Sequence variants of a minibinder against the PTS system mannose-specific EIIBCA component

Target, from a bacterium of the Terrabacteria group (possibly a single domain of the protein): MEIDKILDDNLILNDLKAESKIQVLEKLSEVLKENEYISEVDGFVKDVLEREKLGVTGIGNFVAIPHGQSDYVNETTIAIGKLNKEIEWESLDNNGVRIVILFVVKNDKNFADEHLKLLSKVASNLANEDILKKLLSADSKEEIKNCFRS

Starting minibinder, 82 residues: MEVLLPEGKQANILPRIDRKKGEPNSVIIFYDKSGDWAAVRVEKSASEEDQVAKIRRVLREKGGDMENFTDDDIREVVRAAN

The predicted pose of the binder on its target:
């Protein structure tokens, strides 16, 4: 798995304090803009929220995988927020969320294959019960990164 | 578990236990080569036919390339999940 080659330490927030989906997305997007992955916070957040209307992104076991395919994206990447408490988020198992893996996707047809590979690899890791347990118990950026090392 | 299907289609099966009910289920992510995707939860206690029907409804509601998953594709994934 090559997720660890894409993961930027600056995009991993291991103790994210937020009360709502919108706050999570705003805080992750601020970090993304600070590191030049996106050009504009408010526009990007709107694009993520529009995608949220198209389908549920909470995939169960306290994990959400929201997607921002947007003209505001300079470079495709992932941002990870591990919340200090469970928040409400539409999920397939009707639980809340503690881990948000935000897919940041450049709006470029030449990158569609790369996006599919990234989503498939993340999903494969989240299918592993031991990896999911480690992710839910992680207390540091390094522990979070280790969950995606094959 | 990854299931490879014809024409660049694939699915990932994520076994889950509903914390509130304690019943086993699967979350299945369907995606094609264009990067489009949809996620659906199926109960393992439901019949194969009910699981297939639920998946078909979700994929149709998503639309686009998700409509290219055939009943045979869906059955293969359901059988792999059970």
């Amino acid at each position: 798995m090559e997720i660890d080659k894409i993961l930027d330490d600056n995009l991993i927030l291991n103790d994210l304090k937020a009360e709502s989906k919108i706050q999570v997305l705003e805080k992750l997007s601020e970090v993304l803009k600070e590191n030049e992955y996106i050009s504009e916070v408010d526009g990007f957040v709107k694009d993520v929220l529009e995608r949220e209307k198209l389908g549920v992104t909470g995939i169960g076991n306290f994990v959400a995988i929201p997607h921002g395919q947007s003209d505001y994206v300079n470079e495709t990447t992932i941002a990870i927020g591990k919340l200090n408490k469970e928040i409400e988020w539409e999920s397939l198992d009707n639980n809340g969320v503690r881990i948000v893996i935000l897919f940041v996707v450049k709006n470029d047809k030449n990158f569609a294959d790369e996006h599919l590979k990234l989503l498939s690899k993340v999903a494969s890791n989240l299918a592993n019960e031991d990896i999911l347990k480690k992710l839910l118990s992680a207390d540091s950026k390094e522990e979070i990164k280790n969950c995606f090392r094959s | 578990m990854e299931v490879l299907l014809p024409e660049g289609k694939q699915a990932n099966i994520l076994p889950r236990i509903d914390r509130k009910k304690g019943e086993p289920n699967s979350v299945i992510i369907f995606y094609d080569k264009s990067g489009d995707w949809a996620a659906v939860r199926v109960e393992k206690s439901a019949s194969e036919e009910d699981q297939v029907a639920k998946i078909r409804r979700v994929l149709r509601e998503k639309g686009g390339d998700m409509e290219n998953f055939t009943d045979d594709d869906i059955r293969e994934v359901v059988r792999a999940a059970n």

The site comprised a helical stretch of the target bearing Leu116, Leu119, Ser120, Ala123, Ser124 and Ala127, a strand bearing His67, and loops bearing Ile59, Asn61, Ile65 and Leu92. The binder faced it mainly with three β-strands. All structures were modelled, and every effect on binding was predicted from them rather than measured. Each candidate was built on and compared with the template, the best design up to that point.

The first candidate combined I13L and P15V in binder strand 2, where both original residues grazed target Ala127. Predicted binding was weaker, and the binder could not be placed reliably. Such marginal contacts did not explain the loss, though the edits may have altered the strand's shape.

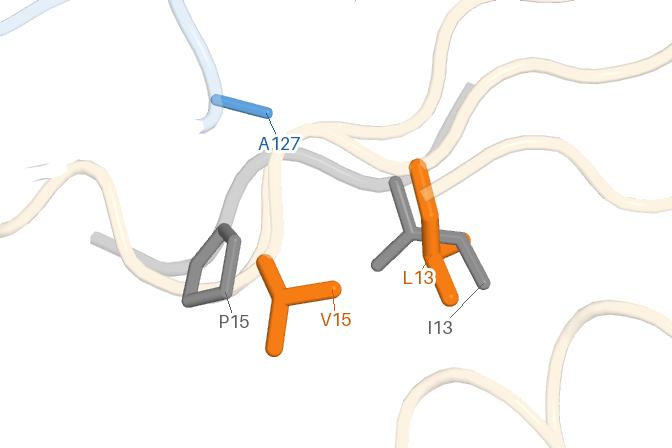
I13L and P15V laid onto the template's pose near target Ala127, with old side chains gray, new ones orange and target residues blue. Only one of the repeated predictions is pictured each time, with dashes for its possible hydrogen bonds; the text goes by what most predictions agree on, which may be fewer bonds.

R16Y replaced an arginine resting against target Asn61, while K44E changed a loop lysine with no lasting target contact. Predicted binding was essentially unchanged. The tyrosine still met target Asn61 and also reached Asp93, suggesting that a ring could supply comparable packing.

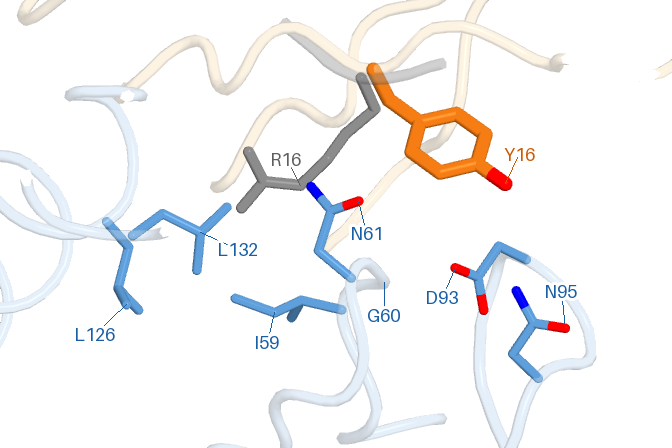
R16Y with target Asn61, Asp93 and neighbouring residues.

N12T and D18N both lay in strand 2. Binder Asn12 had packed against target Ala123 and hydrogen-bonded to Ser124, whereas binder Asp18 had no consistent partner. The modelled interface held steady. The threonine kept the packing without the hydrogen bond, which therefore seemed dispensable in this template.

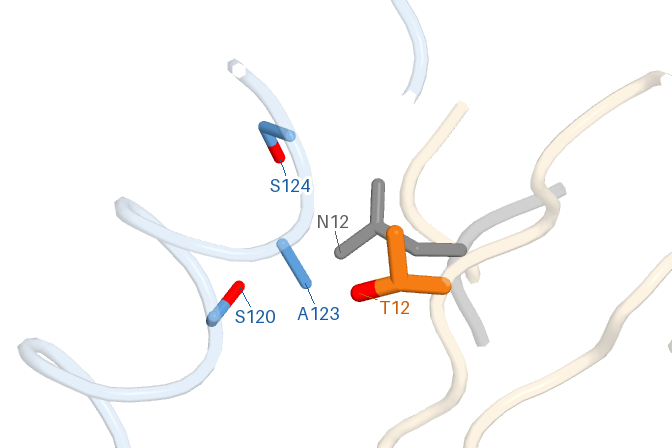
N12T beside target Ser120, Ala123 and Ser124.

In strand 4, W37N was paired with R41F. The tryptophan had lain against target Thr57, Ile65, His67 and Leu119 and hydrogen-bonded to His67, and the arginine had contacted target Leu92 and bonded to its backbone. The modelled interface deteriorated sharply, leaving no dependable binding geometry. A small polar asparagine probably could not cover this largely nonpolar patch, although the two edits were not separated.

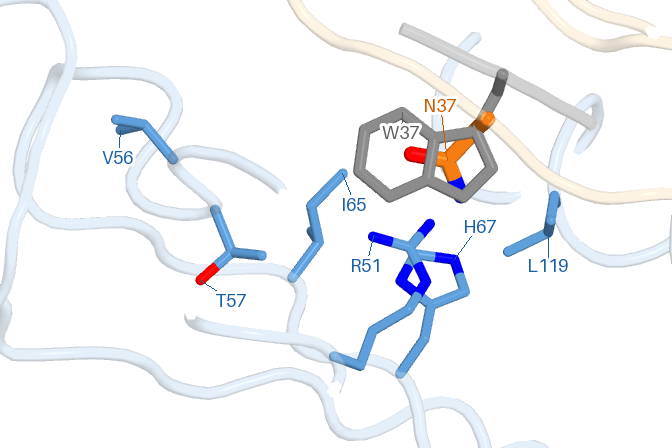
W37N among target Thr57, Ile65, His67 and Leu119.

The next candidate carried R19S and Y31R. Binder Arg19 had touched target Phe62 and hydrogen-bonded to Asn95, while binder Tyr31 had rested on target Leu116 and Ser120, bonding to the serine. Predicted binding weakened, and the docking became uncertain. Lost loop contacts, a charge placed beside leucine, or both could have been responsible.

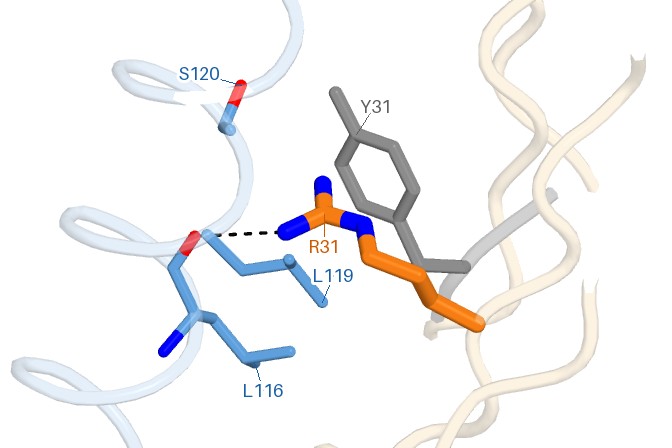
Y31R facing target Leu116, Leu119 and Ser120.

E2F removed a loop glutamate that hydrogen-bonded to target Ser120. This made little difference to predicted binding. The phenylalanine only brushed that serine, and binder Tyr31 lost its packing there, but a new salt bridge from binder Asp36 to target Arg51 may have compensated.

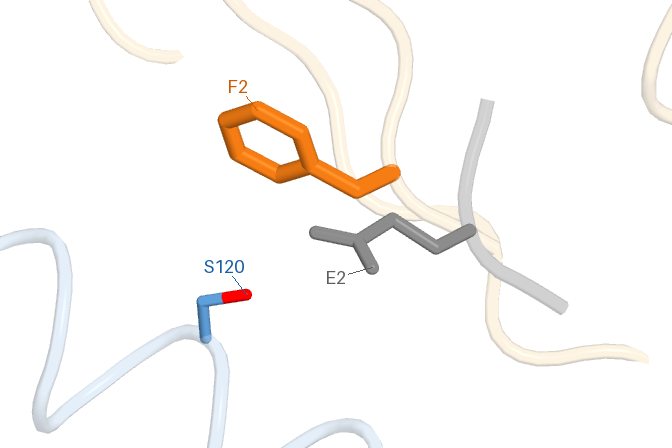
E2F next to target Ser120.

N12H changed the asparagine that contacted target Ala123 and Ser124. The modelled interface was about as good as before. The histidine packed against both, binder Leu14 reached target Ile59, and binder Pro15 met target Glu129 and bonded through its backbone to target Asn61. These added contacts brought no evident benefit.

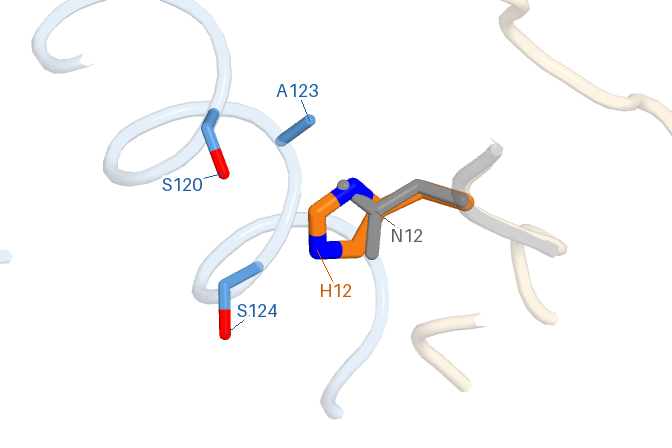
N12H with target Ser120, Ala123 and Ser124.

I29A shortened a strand 3 isoleucine in light contact with target Ile65 and Ala123. Binding was predicted to be weaker, and no reliable complex emerged. The isoleucine may have filled space or supported the sheet more than its sparse contacts implied, since β-branched residues generally suit strands better than alanine does.

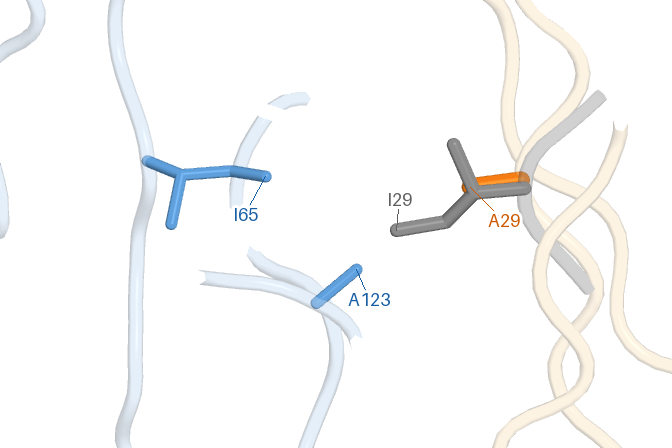
I29A near target Ile65 and Ala123.

W37L and R41D replaced the tryptophan lying across target Thr57, Ile65, His67 and Leu119 and the arginine bonded to target Leu92. Predicted binding stayed about level. The leucine packed against target Ile65, His67 and Phe103, and the aspartate still touched target Leu92. New hydrogen bonds joined binder Asn12 to target Ser120 and the backbone of binder Ser34 to target Gln69. A smaller hydrophobic residue apparently sufficed here, perhaps helped by these adjustments.

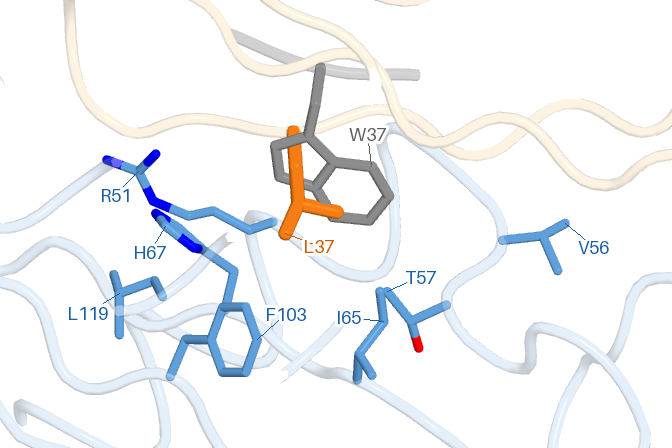
W37L among target Ile65, His67, Phe103 and Leu119.

L14P and K20A altered a strand 2 leucine seated against target Leu126 and Ala127 and a loop lysine that skimmed target Asn95. Predicted binding was far weaker, with no trustworthy placement of the binder. Proline was the likelier cause, as it removes both nonpolar bulk and a backbone hydrogen-bond donor, but it was not tested alone.

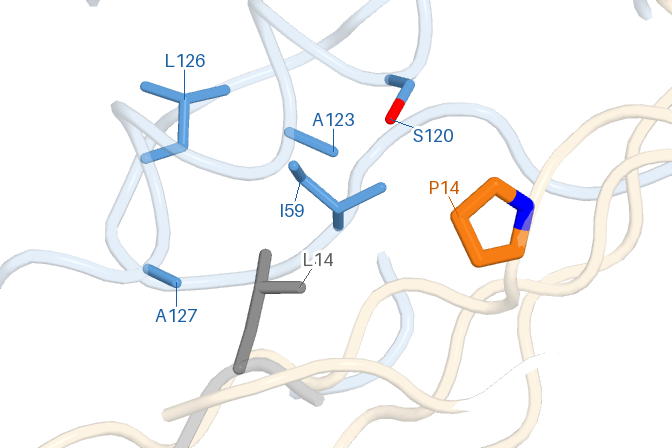
L14P laid onto the template's pose, with target Ile59, Ala123, Leu126 and Ala127.

D32S changed a strand 3 aspartate that scarcely reached target Leu116. The modelled interface improved, and this candidate replaced the starting design as the template. The serine had no persistent target contact, so its effect was probably indirect. Binder Asn12 and Arg16 gained hydrogen bonds to target Ser120 and Asn61, respectively, although binder Tyr31 lost its packing against target Ser120 and binder Arg41 its bond to target Leu92.

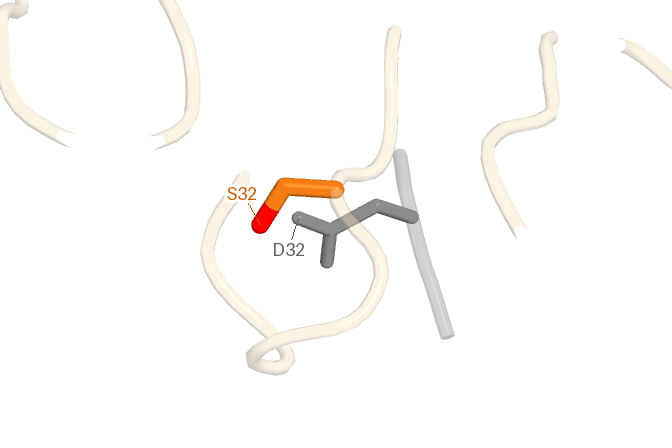
D32S, with no target residue close enough to be drawn.

Y31M and K62R were then added. In the new template, binder Tyr31 lay against target Leu116 and Leu119, and binder Lys62, in helix 1, grazed target Leu54. Predicted binding was stronger, and both edits were carried forward. The methionine covered target Leu116, Leu119 and Ser120, while the arginine packed against target Leu54 despite the like charge of target Arg51 nearby. Binder Glu2 and Arg41 regained their hydrogen bonds. A flexible nonpolar chain may have fitted the target helix better, but either edit could have supplied the gain.

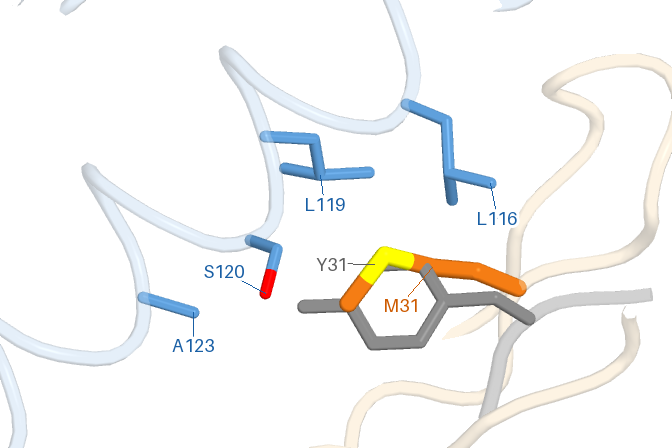
Y31M facing target Leu116, Leu119, Ser120 and Ala123.

E2P and N25Y replaced the glutamate bonded to target Ser120 and a strand 3 asparagine with no regular target partner. The modelled interface improved greatly, and the pair entered the template. The proline lightly touched target Ser120 and Ser124, the tyrosine just reached target Gly60 and Asp93, and binder Val27 gained packing against target Ile59. These modest contacts did not account for so large a change. A stiffer N-terminal loop or better seating of the sheet was possible, and neither edit could be credited alone.

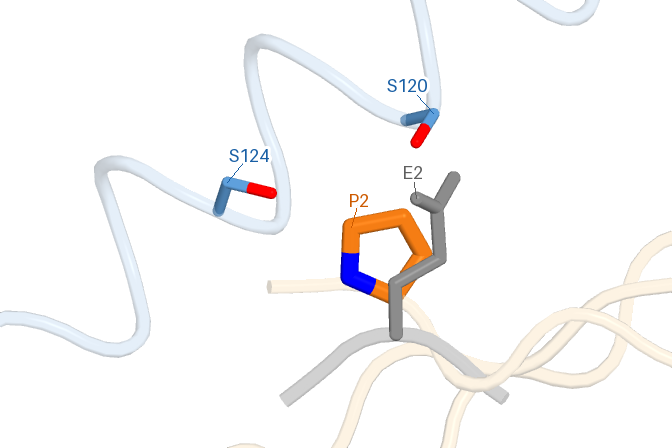
E2P beside target Ser120 and Ser124.

M31R and W37L changed the methionine on target Leu116, Leu119 and Ser120 and the tryptophan that now spanned target Arg51, Thr57, Ile65, His67 and Leu119. Predicted binding became much weaker. The arginine bonded to target Ser120 but left both leucines, and the new leucine contacted target Ile65, His67 and Phe103. Because W37L had been tolerated in an earlier pairing, and both candidates with arginine at binder position 31 had fared badly, suspicion fell on that charge. The tryptophan could also have mattered more in this template.

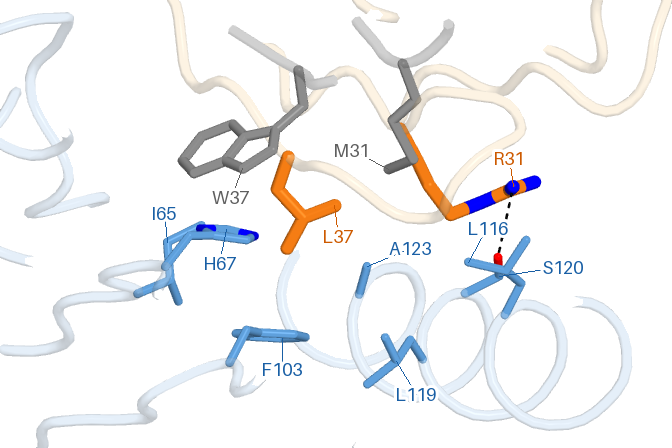
M31R and W37L with target Ile65, His67, Phe103, Leu116, Leu119 and Ser120.

A39I enlarged a strand 4 alanine in glancing contact with target Val56, Ile59 and Leu92. A large deterioration of the modelled interface followed. The isoleucine packed against target Ile59 and Ile65, but binder Asn12 lost hydrogen bonds to target Ser124 and the Ser120 backbone, and binder Gly35 lost its bond to target His115. The extra bulk probably shifted the sheet out of position.

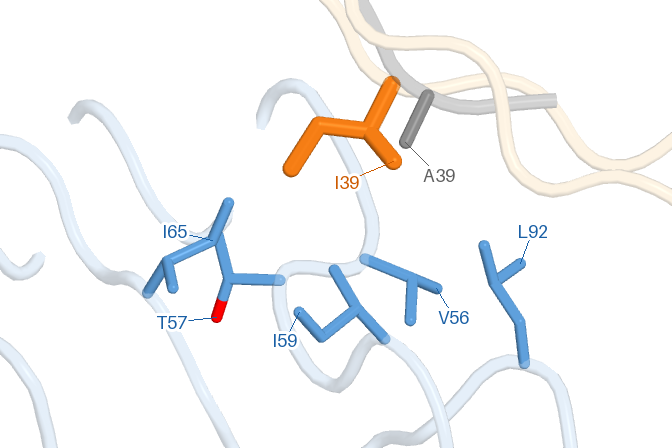
A39I among target Val56, Ile59, Ile65 and Leu92.

L14R replaced the leucine surrounded by target Ile59, Ala123, Leu126 and Ala127. Binding was predicted to be far weaker. The arginine hydrogen-bonded to target Asn61 and the backbones of Ile59 and Leu126, but no longer packed against Ala123 or Leu126. Binder Arg16 lost its own bond to target Leu126 and formed a salt bridge with target Asp93. The new polar contacts apparently could not repay the cost of putting a charge in a hydrophobic patch.

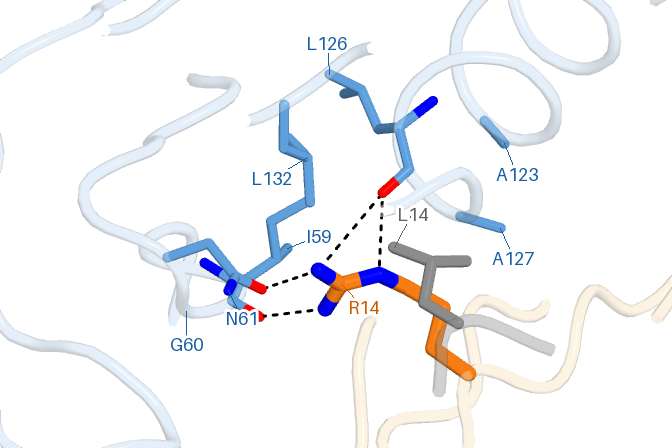
L14R with target Ile59, Asn61, Ala123, Leu126 and Ala127.

The best design overall carried E2P, N25Y, Y31M, D32S and K62R, and its predicted binding was far stronger than that of the starting design. Its sequence was: MPVLLPEGKQANILPRIDRKKGEPYSVIIFMSKSGDWAAVRVEKSASEEDQVAKIRRVLRERGGDMENFTDDDIREVVRAAN

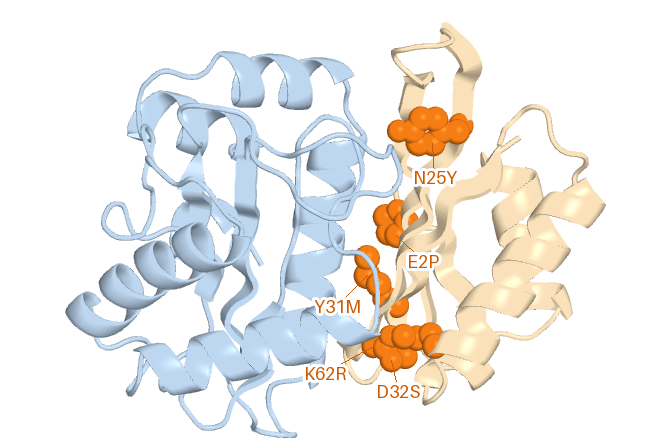
The final complex, with the target pale blue, the binder pale orange and side chains that differ from the start as orange spheres.

For this target, the predictions favored a binder sheet with a nonpolar centre. Binder Leu14 covered target Ile59, Ala123, Leu126 and Ala127, binder Val27 met target Ile59 and Leu92, and binder Met31 lay on target Leu116 and Leu119. Binder position 37 called for a sizeable hydrophobic side chain against target Ile65 and His67, with tryptophan retained and leucine tolerated in one setting. Size mattered in both directions, as the binder fared better with isoleucine than alanine at position 29, and the reverse at position 39.

Around this centre, binder Gln10, Asn12, Arg16, Arg41 and the Gly35 backbone supplied hydrogen bonds, although positions 12, 16 and 41 had accepted substitutions in the starting design. The predictions also favored binder Ser32, the Pro2 and Tyr25 pair, and Arg62 together with Met31. They disfavored arginine at binder position 14 and, on the less certain evidence of paired edits, proline at 14, arginine at 31 and a small polar residue at 37.